Q: How does a small helical binder grip a surface that offers a few hydrophobic patches among loops, exposed backbone and charged side chains? That is the problem at this site on a bacterial acetyltransferase.

Target: MADIKQGDHKFYTGEDENNPETVITYNDVSDDQIEINHTGVPSEMGGQGLGTALVEAVVNYARDNGKKVSATCPFAAKVIEKHPEFQDVYKG

Starting binder: PRRRVDFRDPEVRRIIRREFRRFAEEVERRRRRRGRRRQRLSPRLVFEDFMTYIIEIKEEENPDEDFDVRELERALREMRPEFFRKYFRNFQ

Backbone model:
């Protein structure tokens, strides 16, 4: 079970926000929209659903704060497109 | 014995090159839609996103294939200079 924590414009695992084990980052594009621009899961941790869990954390944050989500990162985009429950906040 | 993907196989490497090209084109497409053309891409981050994508998504799409994630990572890193020469020079 991964402990995903919130940092500055990111969600991550590991003990050091500045040197995370896994991470998803976003930037603010407006007061009510964020954009996912990077998702990093190291190869030795792959295949465990951590990438999807990171995307979910961003989606939940956006939903809880009245924001929409876009993605320039194709991994994040594909995860959101495969999960109907994430699509209420997704703009593409 | 289990069937293993051989990352030295030219056909396997051809598939990886095709997937990277498609991934990088999708990154550029999404950036153009969001008006991000002036920001410089970080080739390192795009490559890390690709590693996340190919490990997480391809394992999910191909659960019957047995492949060594460390061998995949090694192959991707061997191919990284080729990807940077061929792809990012053309987009920078």
């Amino acid at each position: 079970m991964a402990d995903i924590k919130q940092g500055d414009h990111k969600f991550y695992t590991g003990e050091d926000e500045n040197n995370p084990e896994t991470v998803i980052t976003y930037n603010d594009v407006s007061d009510d929209q964020i954009e996912i621009n990077h998702t990093g899961v190291p190869s030795e941790m792959g295949g465990q659903g951590l990438g999807t869990a990171l995307v979910e954390a961003v989606v939940n944050y956006a939903r809880d704060n009245g924001k929409k989500v876009s993605a320039t990162c194709p991994f994040a985009a594909k995860v959101i497109e495969k999960h109907p429950e994430f699509q209420d906040v997704y703009k593409g | 014995p289990r069937r293993r993907v051989d990352f030295r196989d030219p056909e396997v490497r051809r598939i990886i090159r095709r997937e990277f090209r498609r991934f990088a084109e999708e990154v550029e497409r999404r950036r153009r839609r969001r008006g991000r053309r002036r920001q410089r891409l970080s080739p390192r981050l795009v490559f890390e996103d690709f590693m996340t994508y190919i490990i997480e998504i391809k394992e999910e799409e191909n659960p019957d294939e047995d492949f060594d994630v460390r061998e995949l990572e090694r192959a991707l890193r061997e191919m990284r200079p080729e990807f940077f020469r061929k792809y990012f020079r053309n987009f920078q």

A: It has to cover the patches while giving buried polar groups a partner. Here the binder's first helix lies across the target's Thr72 and Pro74, its second runs past the target's His38, Val41 and Phe75, and its third reaches the target's Ser43. All structures and binding outcomes here are computed, not measured. Each design makes substitutions in the reference, the best binder so far.

Q: In the model, does R33S+I55Y+E60S tighten or loosen the complex?

A: It loosens the modelled complex. In the binder's second helix, Tyr55 extends from the target's Ser43 to Pro42 and Gly46, but Ser60 gives up the salt bridge to the target's Lys82. Binder position 33 loses only a glancing contact. The lost charge pair may outweigh the added surface.

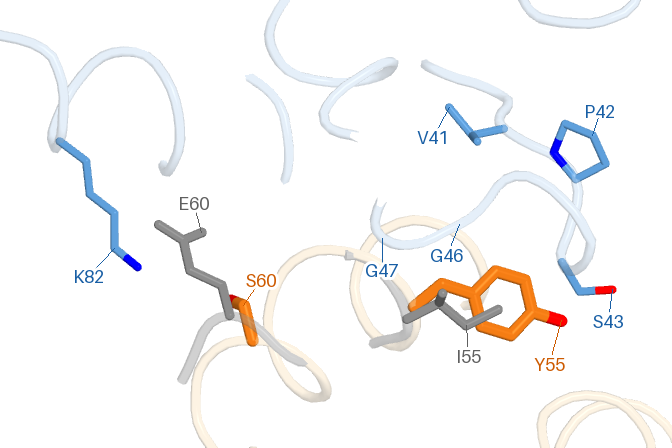
I55Y and E60S near the target's Pro42, Ser43, Gly46 and Lys82, with old side chains gray, new ones orange and target residues blue. Only one of the repeated predictions is pictured each time, with dashes for its possible hydrogen bonds; the text goes by what most predictions agree on, which may be fewer bonds.

Q: How does V27L+L45R+V69A compare with the reference in predicted affinity?

A: It outperforms the reference and replaces it. Each position, one per helix, keeps its target partner: Leu27 meets Pro74, Arg45 meets His38 and Ala69 meets Ser43. The binder's Arg30 and Arg34 gain contact with the target's Ala77 and Thr72, respectively. The first helix may sit more snugly, but no single substitution can take the credit.

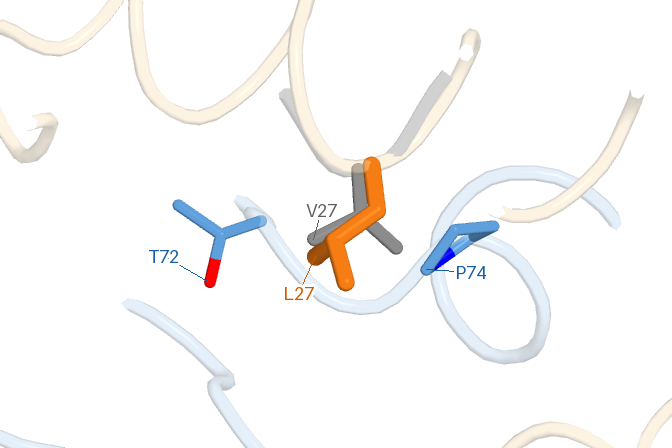
V27L beside the target's Thr72 and Pro74.

Q: Is binding predicted to be better with E26Q+L27V+E60R?

A: No, far worse, and no reliable complex emerges. In the reference, the binder's Glu26 and Leu27 rest on the target's Pro74, and its Glu60 pairs with the target's Lys82. Valine at 27 is tolerated in the starting binder, so an arginine facing that lysine is a likelier suspect, though this is inference.

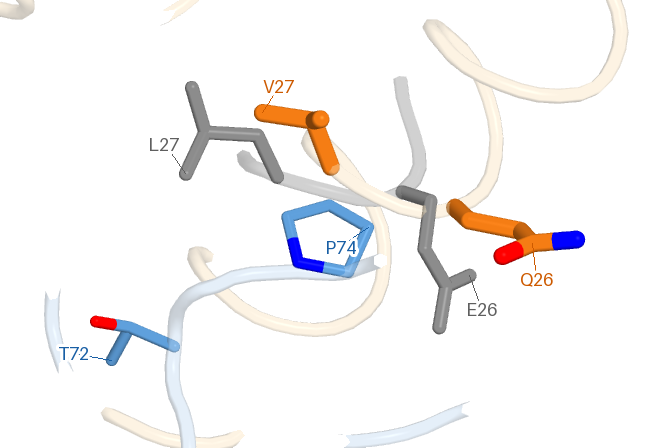
L27V and E26Q beside the target's Thr72 and Pro74.

Q: Should L27A+R30Y+D49E make the binder stick better in the model?

A: No, predicted binding is much worse, with the binder's placement uncertain. The substitutions shrink the side chain covering the target's Pro74, remove the arginine paired with its Glu81, and lengthen the aspartate that hydrogen-bonds to its His38 and Thr39 backbone. Disturbing both main helices together may be too much.

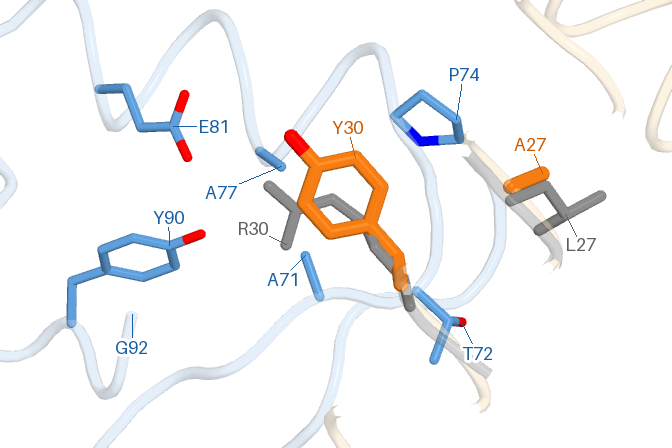
R30Y and L27A near the target's Thr72, Pro74 and Glu81.

Q: Does L27H+R31E+E56D tighten or loosen the computed complex?

A: It loosens the computed complex. His27 and Glu31, in the binder's first helix, both gain hydrogen bonds to the target's Thr72. Asp56 still touches the target's Phe75 but, one carbon shorter than glutamate, loses the bond to the target's Gly47 backbone. New hydrogen bonds need not pay, since polar groups must shed water to form them.

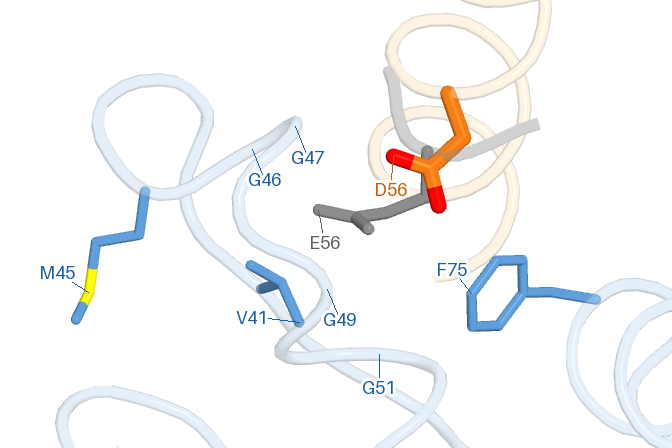
E56D near the target's Gly47 and Phe75.

Q: How does R45E compare with the reference?

A: Its predicted affinity falls short. Arg45, in the binder's second helix, lies against the target's His38, whereas Glu45 only grazes it. The binder's Ile55 also loses the target's Gly46. A short, acidic side chain seems a poorer cover for the histidine ring.

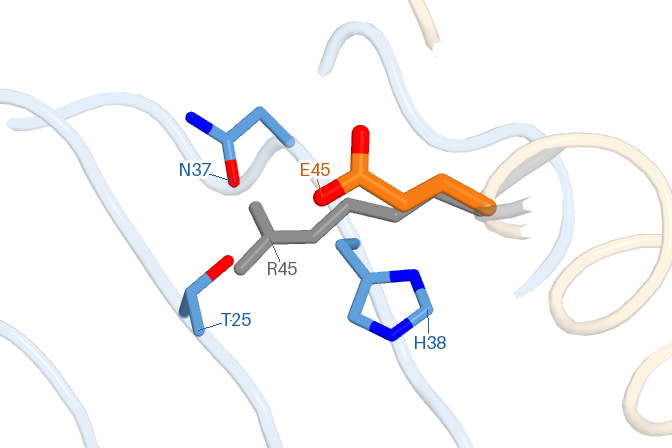
R45E near the target's Thr25, Asn37 and His38.

Q: Does the modelled binder do better with T52V+I55L+E56S?

A: No, worse in the prediction. The hydroxyl of the binder's Thr52 can bond to the target's backbone at Thr39 and Val41. Valine fills similar space, but those bonds vanish. Ser56 likewise loses the target's Gly47 backbone, and Leu55 keeps the target's Ser43 but loses Gly46. Leaving backbone groups without partners probably costs more than the contacts gained elsewhere return.

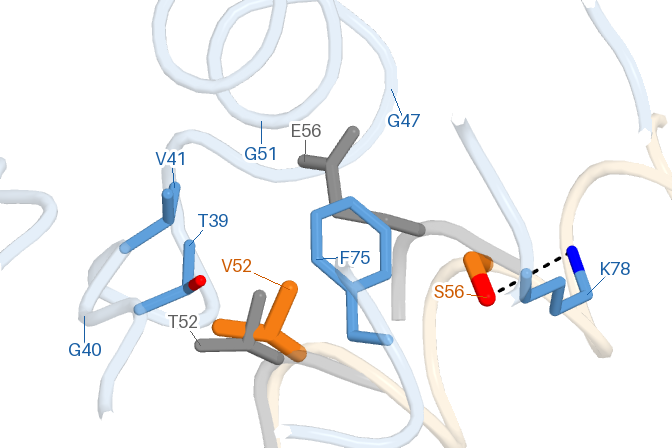
T52V and E56S near the target's Thr39, Val41, Gly47 and Phe75.

Q: Is R34K+R36N+E56R expected to make the binder stick better?

A: No, it weakens predicted binding. At the end of the binder's first helix, Arg34 touches the target's Glu35, Ser70 and Thr72 and bonds to its Lys91 and Gly92 backbone; lysine keeps only Glu35. Asn36, in the following loop, loses the salt bridge to that glutamate, and Arg56 loses the bond to the target's Gly47. Any of these could matter.

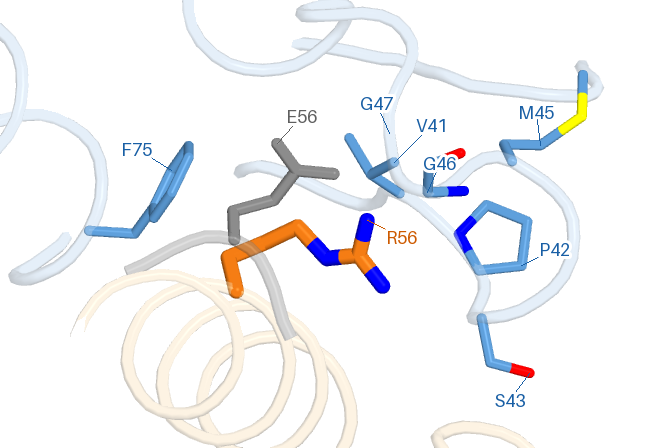
E56R near the target's Gly46, Gly47 and Phe75.

Q: In the model, does M51E tighten or loosen the complex?

A: It tightens the modelled complex and becomes the reference. Met51, in the binder's second helix, has no lasting target contact. Glu51 lies against the target's Pro42 and Ser43 and hydrogen-bonds to the serine's side chain and backbone, while the binder's Glu73 lets go of that serine. A carboxylate suits a hydroxyl and backbone amide at the start of a helix, which plausibly explains the gain. The binder's Glu48 and Glu56 also gain bonds to the target's His38 and Gly51 backbone, respectively.

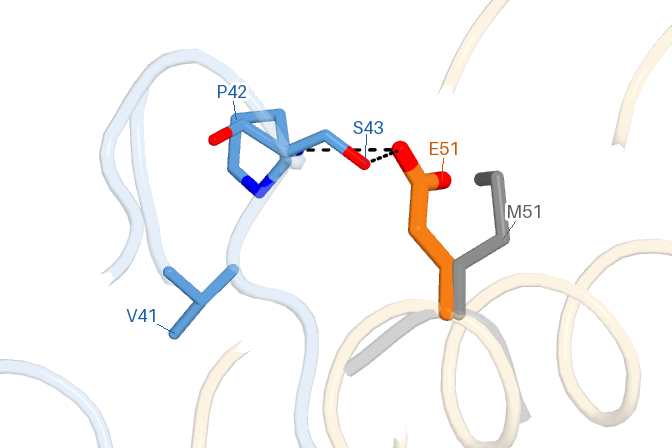
M51E beside the target's Val41, Pro42 and Ser43.

Q: How does E28I compare in computed affinity?

A: It matches the reference closely and is not kept. Neither side chain at this first-helix position holds a contact with the target. The binder's Arg34 loses its bonds to the target's Lys91 and Gly92 backbone, which suggests they count for little.

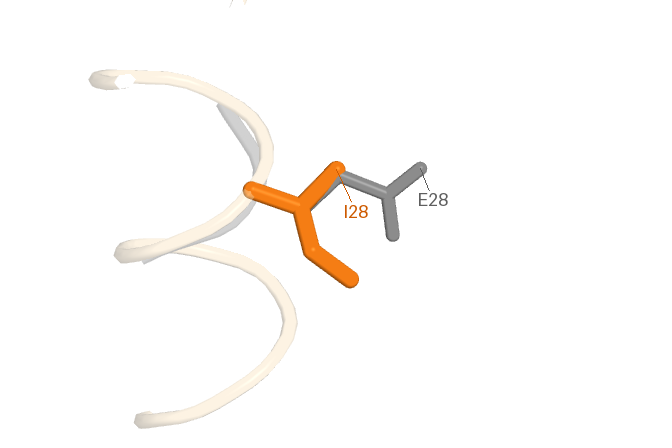
E28I, with no target residue close enough to be drawn.

Q: Is the target predicted to be bound better with R30K?

A: No, worse. The binder's Arg30 forms a salt bridge with the target's Glu81 and hydrogen-bonds to its Tyr90 and Ala71 backbone. Lysine keeps the charge and still touches the target's Thr72 and Ala77, but makes none of those polar links. It may bring a charge into the interface without satisfying it.

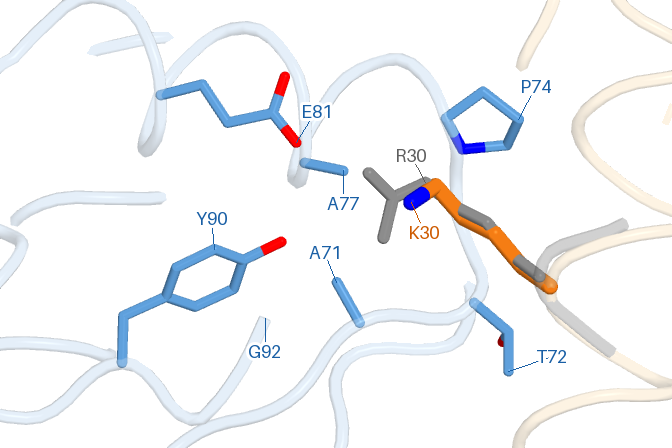
R30K near the target's Ala71, Thr72, Glu81 and Tyr90.

Q: Does R30A make the binder stick better in the model?

A: No, predicted binding stays roughly where it is, and Arg30 is retained. Alanine loses the same polar links and touches only the target's Thr72. So those links alone cannot explain the lysine result. Perhaps arginine's bonds just repay the cost of placing a charge here, a cost lysine fails to recover and alanine never incurs.

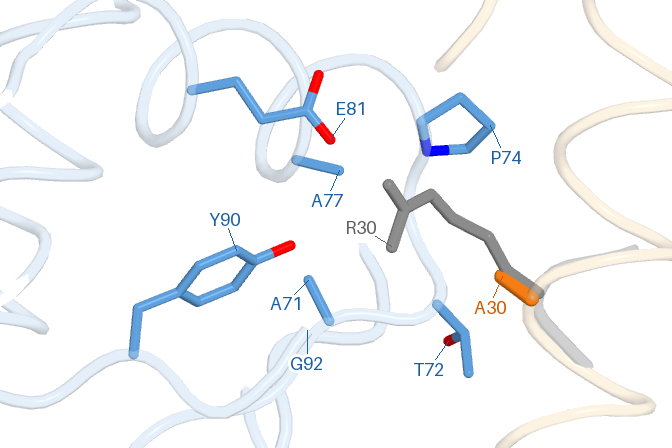
R30A near the target's Thr72, Ala77 and Glu81.

Q: Does L27M+R45F+E51M tighten or loosen the predicted complex?

A: It loosens the predicted complex. The binder's Met27 and Phe45 keep their contacts with the target's Pro74 and His38, respectively. Met51 loses the hydrogen bonds to the target's Ser43 and merely brushes it. Undoing a substitution that helps on its own is the likeliest cause.

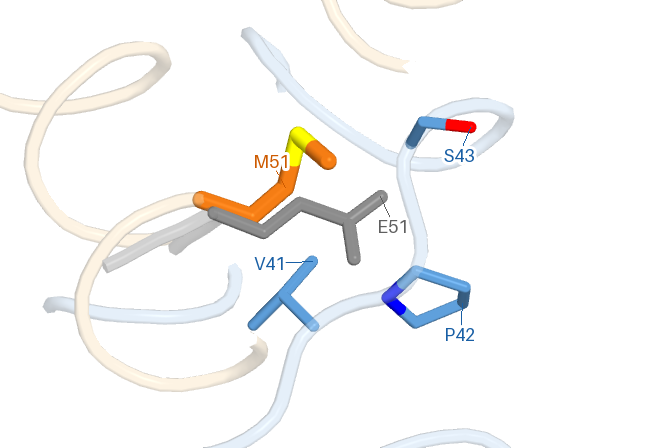
E51M beside the target's Pro42 and Ser43.

Q: How does R30Y+E60D+E61M compare with the reference?

A: It falls short in predicted affinity. The binder's Tyr30 touches the target's Pro74 and trades the Glu81 salt bridge for a hydrogen bond. Asp60 still pairs with the target's Lys82, while Met61 loses faint contacts with the target's Lys78 and Lys82. The binder's Glu56 also loses its bonds to the target's backbone, so the damage may be indirect.

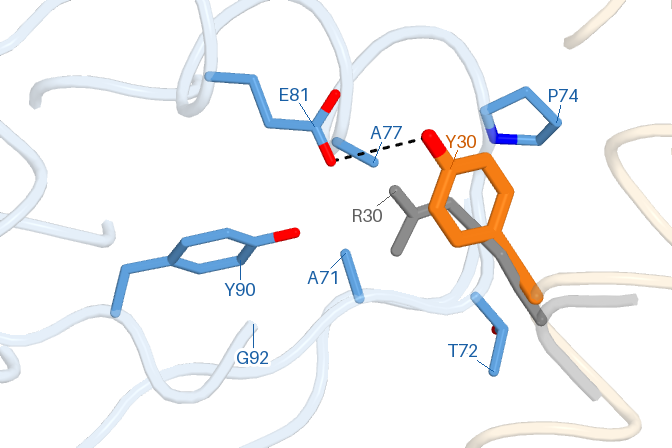
R30Y near the target's Pro74, Ala77 and Glu81.

Q: With Glu51 now in the binder, is binding predicted to be better with R45E?

A: No, worse again. This time Glu45 stays against the target's His38, so lost cover cannot be the whole explanation. The binder's Glu51 ends up near the target's like-charged Glu44, and its Glu56 loses the bond to the target's Gly51. Extra negative charge on this already acidic helix may be unfavorable in both designs.

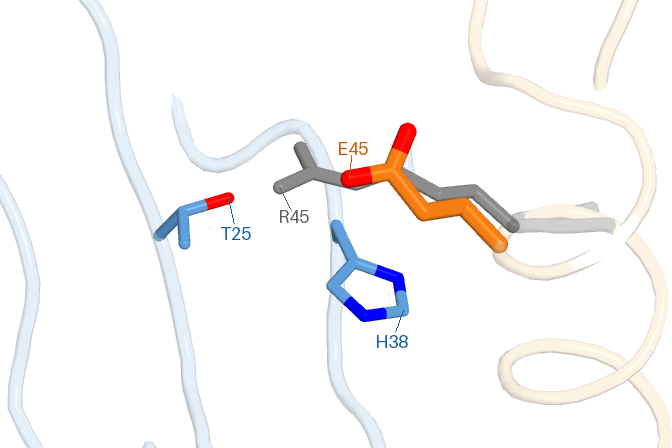
R45E near the target's Thr25 and His38.

Q: Does E26S+E56K+E73D make the modelled binder stick better?

A: No, predicted binding is much worse, and the binder shifts position. Its Ser26 still touches the target's Pro74, and Asp73, in the third helix, no longer crowds the target's Glu44. But Lys56 loses the bonds to the target's Gly47 and Gly51 backbone. Lysine cannot accept hydrogen bonds from backbone amides as glutamate can, which may contribute.

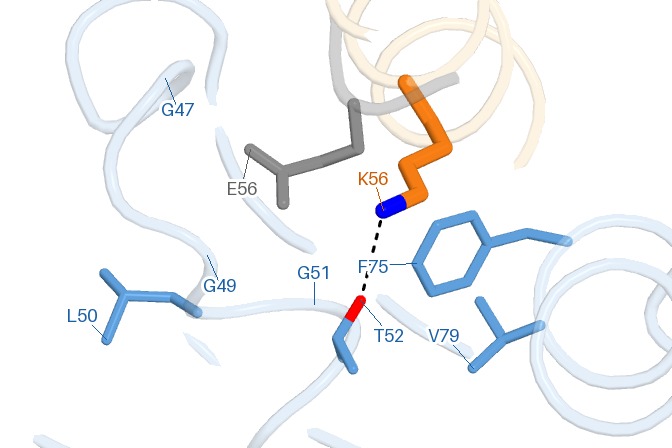
E56K near the target's Gly47, Gly51 and Phe75.

Q: In the model, does I16L+Y53F+N90R tighten or loosen the complex?

A: It tightens the modelled complex, and all three substitutions carry forward. The binder's Phe53 lies against the target's Phe75 as tyrosine does, without a hydroxyl to accommodate. Binder positions 16, in the first helix, and 90, in a loop, have no lasting target contact before or after. The contacts do not explain this gain.

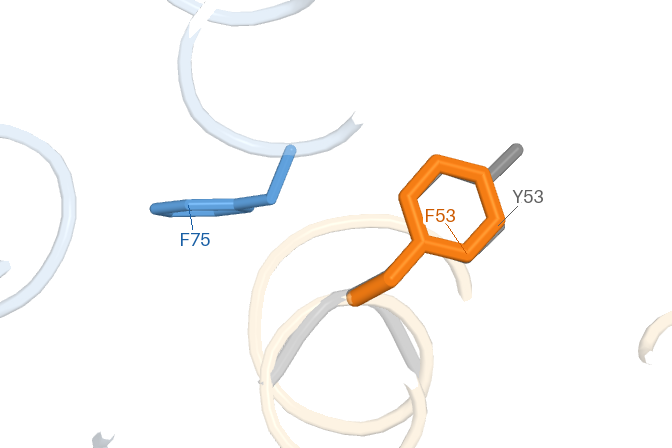
Y53F beside the target's Phe75.

Q: How does F23L+R31N+D49M compare in predicted affinity?

A: It falls far short, and no dependable binding arrangement is found. In the reference, the binder's Phe23 covers the target's Pro74, and its Arg31 lies along the target's Thr72. Methionine cannot reproduce the hydrogen bonds from the binder's Asp49 to the target's His38 and Thr39 backbone. Both designs that replace Asp49 lose a reliable complex, though neither isolates it.

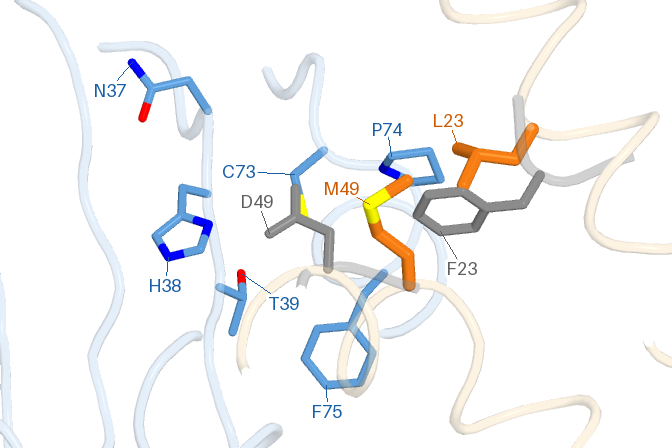
D49M and F23L, laid onto the earlier design's pose, near the target's His38, Thr39 and Pro74.

Q: Is the binder expected to bind better with R36E+E61Q+L72A?

A: No, far worse in the prediction. Reversing the charge at binder position 36 removes the salt bridge to the target's Glu35. Gln61 only grazes the target's Lys78, and Ala72, in the third helix, loses a faint touch on the target's Ser43. The binder's Glu51 also loses its hold on that serine, so the harm may be spread across the interface.

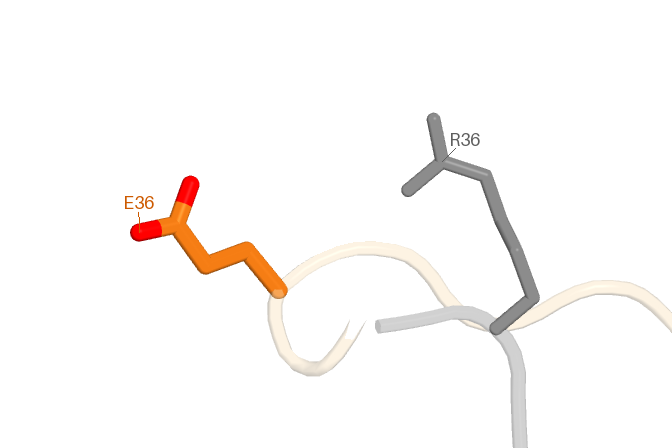
R36E, with the old binder laid onto the new pose and no target residue close enough to be drawn.

Q: Which design is best overall?

A: The one carrying I16L+V27L+L45R+M51E+Y53F+V69A+N90R. Its predicted binding is far better than that of the starting binder, and its interface is modelled with confidence.

Final binder: PRRRVDFRDPEVRRILRREFRRFAEELERRRRRRGRRRQRLSPRRVFEDFETFIIEIKEEENPDEDFDARELERALREMRPEFFRKYFRRFQ

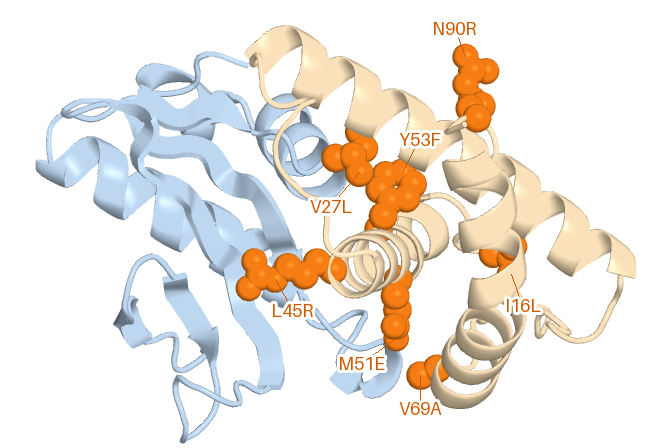
The whole final complex, with the target pale blue, the binder pale orange and side chains that differ from the start as orange spheres.

Q: What does this target want from a binder?

A: The predictions favor a hydrophobic center ringed by well-placed polar groups. The binder's Phe23 and Leu27 cover the target's Pro74, while its Phe53 and Ile57 cover the target's Phe75.

Around them, the second helix supplies hydrogen-bonding side chains. The best evidence is for the binder's Glu51 at the target's Ser43. The binder's Asp49 bonds to the target's His38 and Thr39, its Thr52 to the Thr39 and Val41 backbone, and its Glu56 to the Gly47 and Gly51 backbone. Every design replacing one of those three is predicted to fare worse, though always alongside other substitutions. The same caveat applies to the outer salt bridges, from the binder's Arg36 to the target's Glu35 and from its Glu60 to the target's Lys82.

The predictions favor arginine over glutamate at binder position 45, and arginine or alanine over lysine at 30. They argue against reversing paired charges, against replacing the target backbone's polar partners with hydrocarbon, and against assuming that more contacts mean tighter predicted binding.